# Redesigning an antibody against an acyl carrier protein

The target was an acyl carrier protein from Bacillota: MNEVKEKIRQFLSRFFYSNDIQDDDNILEMDTVNSLFTMQLLMFLESEFKFQVSNEDIDLENFKSINAIVNYLRKKGVS

The starting binder was an antibody Fv: VH: EVKLQESGGGLVQPGGSLKLSCATSGFTIRKYDMYWVRQTPEKRLEWVAYIIMFSSNTYYPDTVKGRFTISRDNAKNTLYLQMSRLKSEDTAMYYCARHSVQNGMTYWGQGTTVTVSS VL: DIVLTQSPSSLSASLGDTITITCHASQNDNDFLSWYQQKPGNIPKLLIYKASSLETGVPSRFSGSGSGTGFTLTISSLQPEDIATYYCQQLGYDSFTFGGGTKLEIK

Predicted starting complex, target first:
């Protein structure tokens, strides 16, 4: 559902022109991404979708693109 | 096992140059923000250089901007600090450090001493 | 750039005391503030991250609090091994800023 992607794009718009980001683009390799951005992304996901990212789930491949994040959220049963 | 080991420190005259190295193992250096942090003889901790994960973007405080350059060699898993136009106030223990986003942990090397003296 | 102002710069306390150390950020940037302990002759050791999260293996008598511009490290039931200098540090987008340090002595 595009609602989840829209929320993620809205978050990304604080940092990028989110309309230029394709769903499979690797956002973690963009020039402005660092540890602070990554920590803010994880906090956003936890707050917005009401779950906790466990240490076992912290593999940056889960969060490297919009599609990766959506797939991760689906695996966690987030609705 | 994450390991960081600095080298290349020594005694240098004011106006001189020195290149520090940080050999790393147990992780892929490109995937992490990397830092050089110094501790002065007065025990102040000061960051002096920062390179962003996955990119070539670098940042420096005004105290060293234009004199220090951080770089990394991803093939050698090694971080560098090129220091130029050294001043007596650059005398410090220099550490390399890696930040872990997972738990906020910062891994430190054991440090290498730079002394800038006539 | 953010300036972190630590208070006090030095502190003398008795065994068993509870003490607080404050760290003030010059602007409200984020709450990714860490506290480090450096015992004499050692490298700094992480105690607290994300303002209030206790690092693994750190005694529960250490705690962190605060948000925005004001942050506090609290040490309860002071022990002899707590003799150290304590530093706050904020993770910035383009910086890795430290406070000036607080030297703790036990009397």

Heavy- and light-chain residues carry the prefixes H: and L: and are numbered sequentially along each chain. Residues without a prefix belong to the target.

The starting site centred on Asn34 and the helical stretch after it, including Ser35, Leu36, Met39 and Met43. The heavy chain gathered around Asn34 and Ser35 and reached out to Glu29 and Ile58, while the light chain lay along the helix.

All structures and effects on binding described here were computed, not measured. Each step was compared with the reference, the best design up to that point.

## Step 1: leucine in place of H:Arg30, phenylalanine in place of H:Asp33, arginine in place of L:Tyr93

H:Arg30 formed a salt bridge with Glu29, H:Asp33 hydrogen-bonded to Ser35, and L:Tyr93 lay against Thr32 and Asn34. Predicted binding was essentially unchanged, and the starting design remained the reference.

The antibody adopted a different pose. H:Leu30 found no lasting partner, H:Phe33 met Leu36 and Met39, and L:Arg93 bonded backbone to backbone with Ser35 and Leu36. The new contacts apparently just offset those lost.

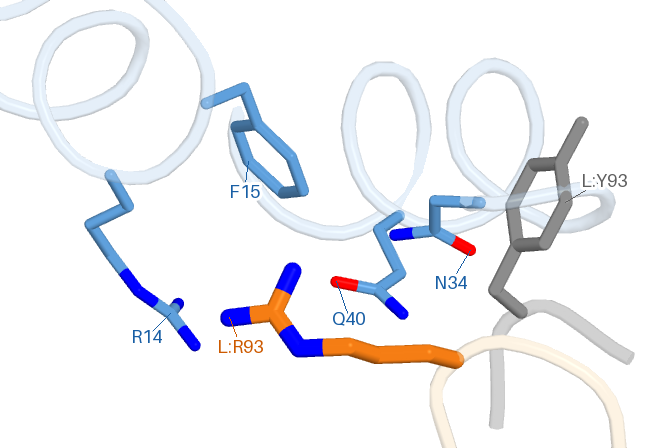
Arginine (orange) in place of L:Tyr93 (gray, overlaid on the new pose), with target residues Arg14, Phe15, Asn34 and Gln40 in blue. In every panel, a dashed line is a polar contact in that particular model; a bond that most other predictions lack is treated as absent in the text.

## Step 2: phenylalanine in place of H:His99, isoleucine in place of H:Gln102

These residues, both in the third heavy-chain loop, touched Ser35 and Ile58 respectively. Predicted affinity rose, and the pair was carried forward.

H:Phe99 reached Met39 as well as Ser35, and H:Ile102 covered Ser54, Asn55 and Ile58. The pose shifted, breaking the H:Arg30 salt bridge but letting H:Tyr35 hydrogen-bond to Ser35. Nonpolar side chains probably suited the methionine and isoleucine here better than polar ones.

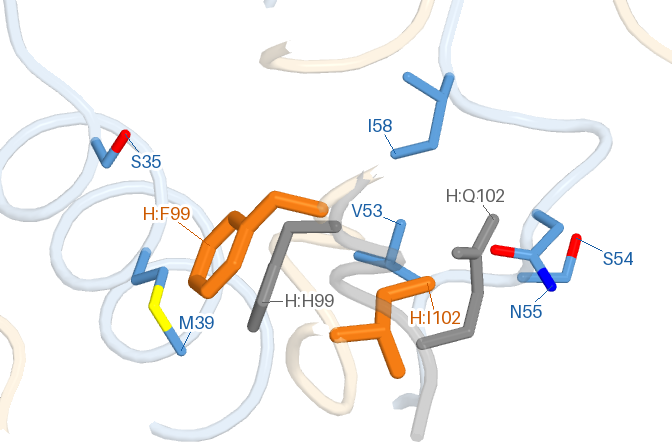
Phenylalanine in place of H:His99 and isoleucine in place of H:Gln102, overlaid on the new pose near Ser35, Met39 and Ile58.

## Step 3: alanine in place of H:Met53 and H:Ser56, isoleucine in place of L:Leu91

H:Met53 rested on Thr38 and Ile58, H:Ser56 had no regular partner, and L:Leu91 touched Ser35, Leu36 and Met39. The variant came out ahead in the prediction and became the reference.

H:Ala53 met Leu60, H:Ala56 stayed free, and L:Ile91 kept Leu36 and Met39. Nearby, H:Lys31 gained Asp59, and H:Phe54 gained Lys64 and a backbone hydrogen bond to Asn26. A smaller residue at H:53 may have let its neighbours settle closer, although no change was tested alone.

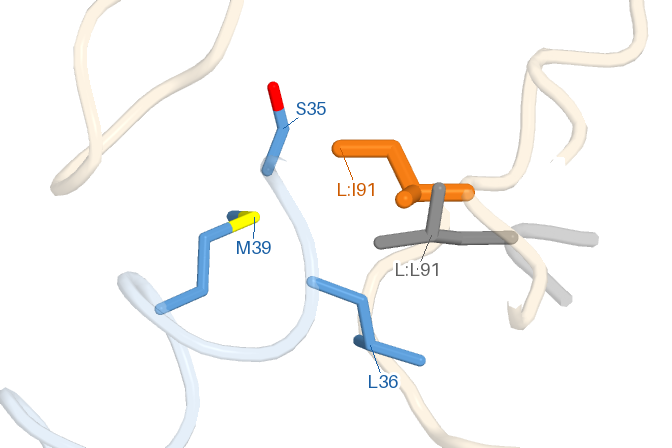
Isoleucine in place of L:Leu91, beside Ser35, Leu36 and Met39.

## Step 4: asparagine in place of H:Tyr59

The tyrosine lay against Val33 and Asn34 and hydrogen-bonded to the Val33 backbone. Predicted binding improved, so the change was kept.

H:Asn59 made no persistent contact, while L:Ile91 picked up Ser35. The contacts offered no clear explanation for the gain.

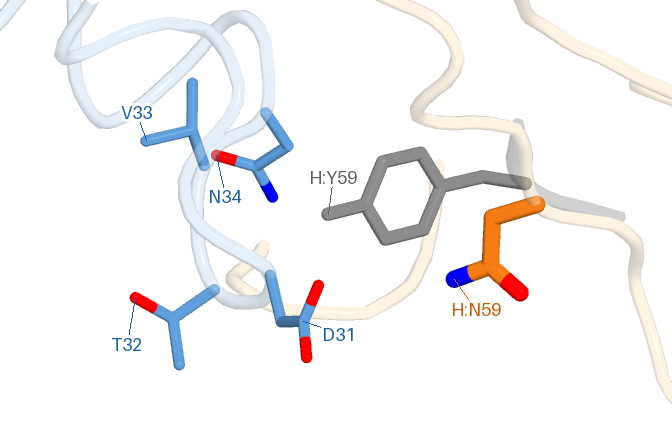
Asparagine in place of H:Tyr59, near Asp31, Thr32, Val33 and Asn34.

## Step 5: serine in place of H:Ala56 and L:Tyr93

H:Ala56 only grazed Glu29, and L:Tyr93 bonded to Asn34 through its backbone. Predicted affinity rose, and both serines entered the reference.

The restored H:Ser56 hydrogen-bonded to Glu29 through both backbone and side chain. L:Ser93 preserved the Asn34 bond, which needed no aromatic ring. An unfavourable approach of H:Arg30 to Lys64, both positive, also disappeared. The Glu29 bonds and this relief may each have helped.

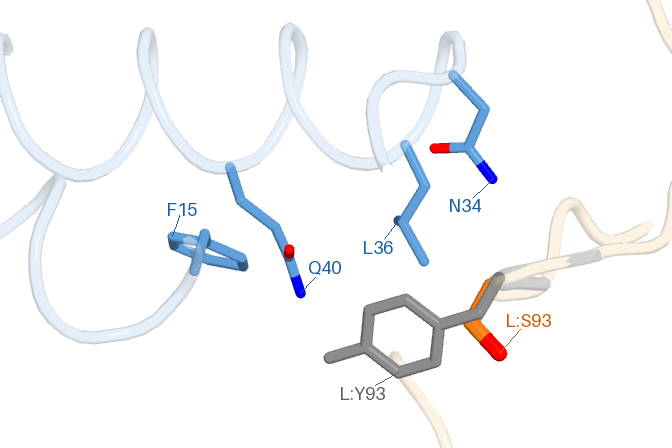
Serine in place of L:Tyr93, with Phe15, Asn34, Leu36 and Gln40.

## Step 6: glutamate in place of H:Lys31, tyrosine in place of H:Arg98

H:Lys31 formed a salt bridge with Asp59 and a backbone hydrogen bond with Leu60, whereas H:Arg98 merely brushed Ile58. Predicted affinity fell sharply, and the pair was dropped.

No reliable pose emerged. Placing a negative charge beside Asp59 and Glu61 was a likely cause, though losing the arginine may also have mattered.

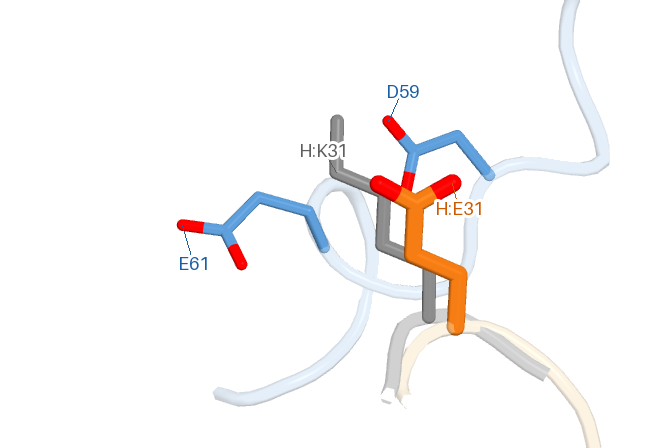
Glutamate in place of H:Lys31, near Asp59 and Glu61.

## Step 7: histidine in place of H:Ser55, asparagine in place of H:Val101, phenylalanine in place of L:Asn30

H:Ser55 hydrogen-bonded to Glu29 and the Leu28 backbone. H:Val101 sat among Thr38, Met39, Leu42 and Leu60, and L:Asn30 skimmed Leu36. This combination came out far behind in the prediction and was discarded.

H:His55 kept Glu29 but lost Leu28, and L:Phe30 had no stable contact. H:Asn101 bonded to the Ser35 backbone but gave up both leucines. H:Lys31 and H:Ala53 also lost Leu60, although L:Lys50 gained a salt bridge with Glu46. A polar amide was probably a poor match for the hydrophobic patch.

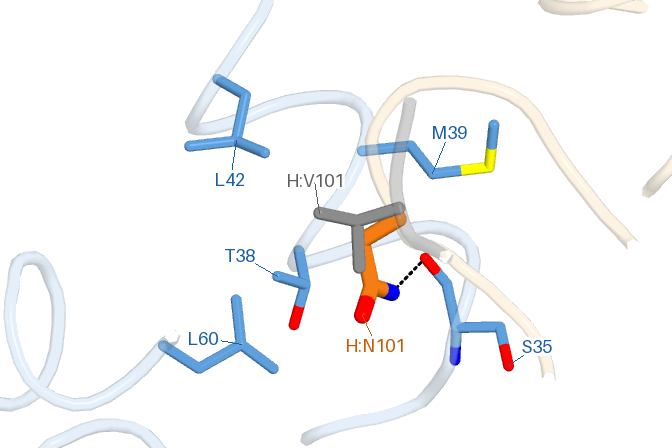
Asparagine in place of H:Val101, among Ser35, Thr38, Met39, Leu42 and Leu60.

## Step 8: aspartate in place of H:Ser56, glutamate in place of H:Asn57

H:Ser56 bonded to Glu29, and H:Asn57 to the backbone of Leu28 and Met30. Predicted binding was greatly reduced, and the reference stood.

The variant could not be placed with confidence. Two side chains able to donate hydrogen bonds had become carboxylates, which could not do so and were probably repelled by Glu29 and Asp31.

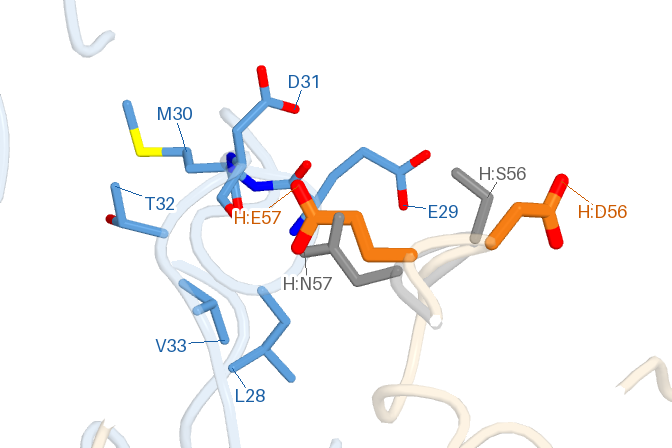
Aspartate in place of H:Ser56 and glutamate in place of H:Asn57, overlaid on the earlier pose beside Leu28 through Val33.

## Step 9: tyrosine in place of H:Phe99, asparagine in place of L:Ser93

H:Phe99 pressed against Ser35 and Met39, and the backbone of L:Ser93 bonded to Asn34. Predicted affinity dropped steeply, so neither change was kept.

L:Asn93 retained the backbone bond, but H:Tyr99 made only glancing contact with its two partners. The added hydroxyl may have been hard to accommodate there, though the asparagine could have shared the blame.

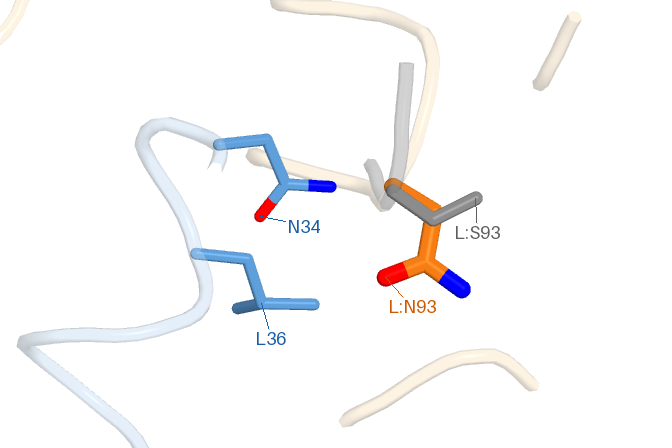
Asparagine in place of L:Ser93, next to Asn34 and Leu36.

## Step 10: tyrosine in place of H:Asp33, tryptophan in place of H:Phe54, threonine in place of L:Asp94

H:Asp33 hydrogen-bonded to Ser35. H:Phe54 lay against Leu60, Glu61 and Lys64, its backbone bonded to Asn26, and L:Asp94 was at the fringe of Asn34. The prediction put this variant far behind, and it was set aside.

It had no dependable pose. The larger side chains may have crowded the heavy-chain interface; a ring at H:33 had been tolerated in step 1, but in a different pose.

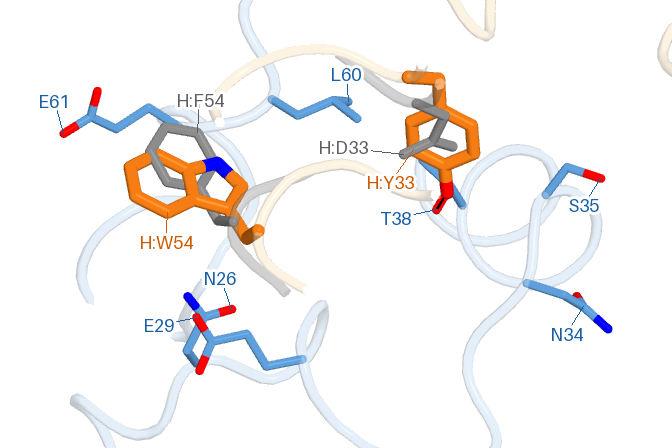
Tyrosine in place of H:Asp33 and tryptophan in place of H:Phe54, with Asn26, Ser35, Leu60 and Glu61.

## Step 11: tyrosine in place of H:Asn59, serine in place of H:Asn103, valine in place of L:Phe96

None of the three old residues touched the target consistently. Predicted binding improved, and this variant became the reference.

H:Tyr59 recovered its contacts with Val33 and Asn34, while H:Ser103 and L:Val96 stayed clear of the target. H:Tyr50 gained a bond to the Ser35 backbone, and H:Asn57 exchanged the Leu28 backbone for that of Val33. Since removing this tyrosine had helped in step 4, its value may have depended on its surroundings, or the two smaller residues may have helped indirectly.

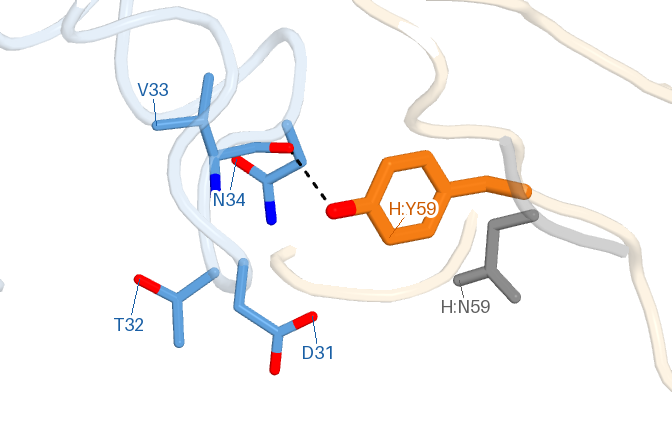
Tyrosine in place of H:Asn59, near Asp31, Thr32, Val33 and Asn34.

## Step 12: aspartate in place of H:Ser55

The serine bonded to the Leu28 backbone and rested against Glu29. With this single change predicted affinity fell heavily, so serine stayed.

H:Asp55 lost both contacts, and H:Lys31 came away from Asp59 and Leu60. New bonds elsewhere, including H:Ser100 to Asn55, did not compensate. Repulsion from Glu29 was plausible, and together with the histidine of step 7, the result suggested a preference for a small, neutral hydrogen-bond donor.

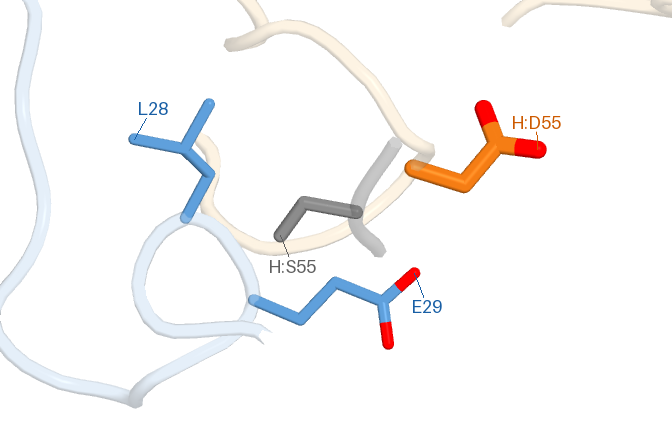
Aspartate in place of H:Ser55, beside Leu28 and Glu29.

## Step 13: threonine in place of H:Asn57, leucine in place of L:Phe32

H:Asn57 bonded to the backbone of Met30 and Val33, while L:Phe32 spanned Leu36, Met39, Gln40 and Met43. Predicted binding was much reduced, and both changes were abandoned.

The pose was left uncertain. Threonine may have been too short to bridge the loop, or leucine too small to cover the helix face.

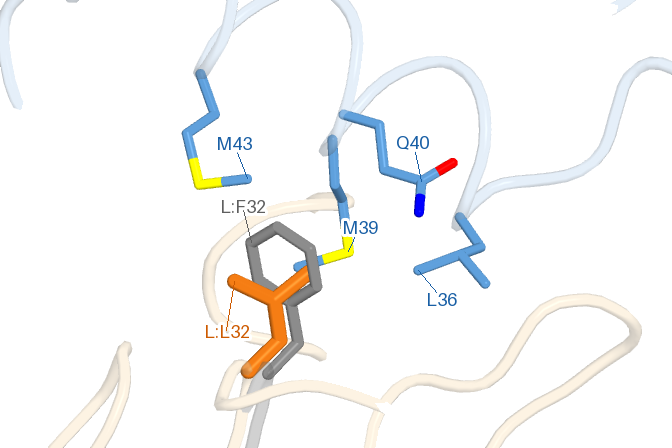
Leucine in place of L:Phe32, overlaid on the earlier pose with Leu36, Met39, Gln40 and Met43.

## Step 14: methionine in place of H:Ala53, tyrosine in place of L:Ser93

H:Ala53 touched Leu60, and L:Ser93 made its backbone bond to Asn34. Restoring these two starting residues left the design well behind in the prediction, and the reference was retained.

Both contacts survived, but H:Lys31 lost Asp59 and Leu60. This mirrored step 3, where H:Lys31 had gained Asp59, and suggested that bulk at H:53 displaced it. The tyrosine's share could not be separated.

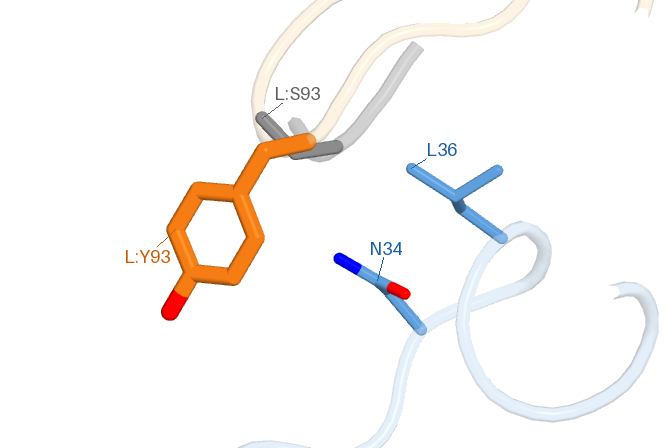
Tyrosine in place of L:Ser93, next to Asn34 and Leu36.

## Step 15: arginine in place of H:Lys31, glycine in place of L:Asp94

H:Lys31 formed salt bridges with Asp59 and Glu61, while L:Asp94 had no steady partner. Predicted affinity held about level, and the reference stayed as it was.

H:Arg31 kept the Asp59 bridge and the Leu60 backbone bond, though not Glu61. L:Gly94 brushed Asn34, to which L:Ser93 now bonded by side chain instead of backbone. Either positive residue seemed adequate at H:31.

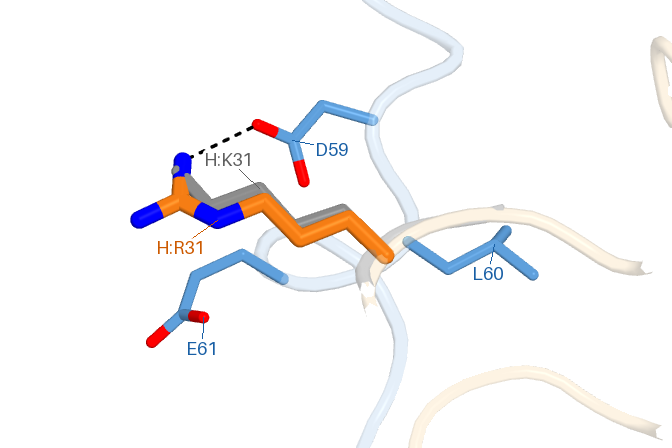
Arginine in place of H:Lys31, with Asp59, Leu60 and Glu61.

## Step 16: lysine in place of H:Asn57

The asparagine held the backbone of Met30 and Val33. Predicted affinity fell sharply, and the change was rejected.

No convincing pose was found, despite the acidic residues nearby. Glutamate and threonine here had also appeared in much poorer variants, so the length and hydrogen-bonding pattern of the amide probably mattered more than charge complementarity.

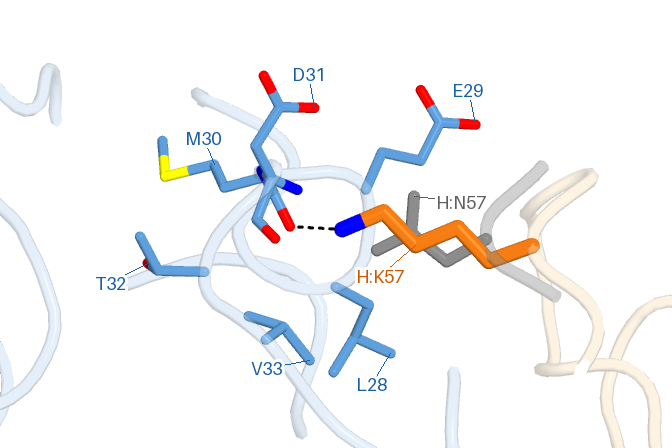
Lysine in place of H:Asn57, beside Leu28 through Val33.

## The resulting design

The best design overall came from step 11: VH: EVKLQESGGGLVQPGGSLKLSCATSGFTIRKYDMYWVRQTPEKRLEWVAYIIAFSSNTYYPDTVKGRFTISRDNAKNTLYLQMSRLKSEDTAMYYCARFSVISGMTYWGQGTTVTVSS VL: DIVLTQSPSSLSASLGDTITITCHASQNDNDFLSWYQQKPGNIPKLLIYKASSLETGVPSRFSGSGSGTGFTLTISSLQPEDIATYYCQQIGSDSVTFGGGTKLEIK

It was far ahead of the start in predicted binding, with a confidently modelled interface. It differed by H:Ala53, H:Phe99, H:Ile102, H:Ser103, L:Ile91, L:Ser93 and L:Val96.

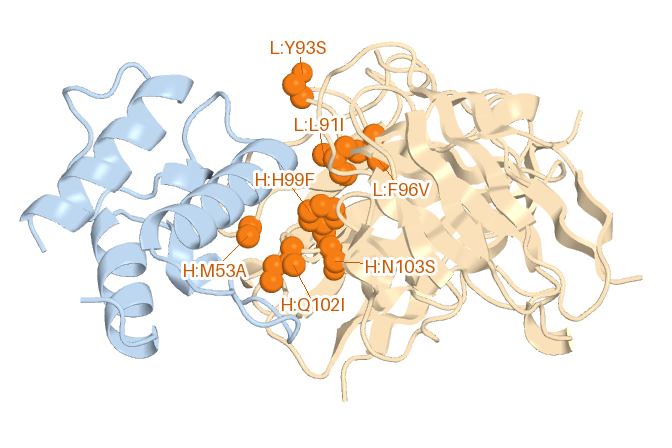
The final complex, with the target in pale blue, the binder in pale orange and side chains that differ from the start as orange spheres.

## What the target wants from a binder

The predictions favoured nonpolar cover for the hydrophobic surface: L:Phe32 and L:Ile91 on Leu36 and Met39, H:Phe99 on Met39, H:Val101 on Leu42 and Leu60, H:Ile102 on Ile58, and H:Phe54 on Leu28 and Leu60. Ser35 took hydrogen bonds from H:Asp33, H:Tyr35 and H:Tyr50.

Along the stretch from Leu28 to Val33, they favoured compact, neutral hydrogen-bond donors, above all H:Ser55 and H:Asn57, the positions best supported by single changes. Asp59 was best met by lysine or arginine at H:31, with a small residue at H:53 apparently leaving room for that pairing. Serine sufficed at L:93, where the contact ran through the backbone.

The predictions argued against acidic side chains facing Glu29 or Asp59 and against replacing H:Asn57. Less firmly, since those changes came in groups, they disfavoured added polarity at H:99 or H:101 and added bulk at H:53 or H:54.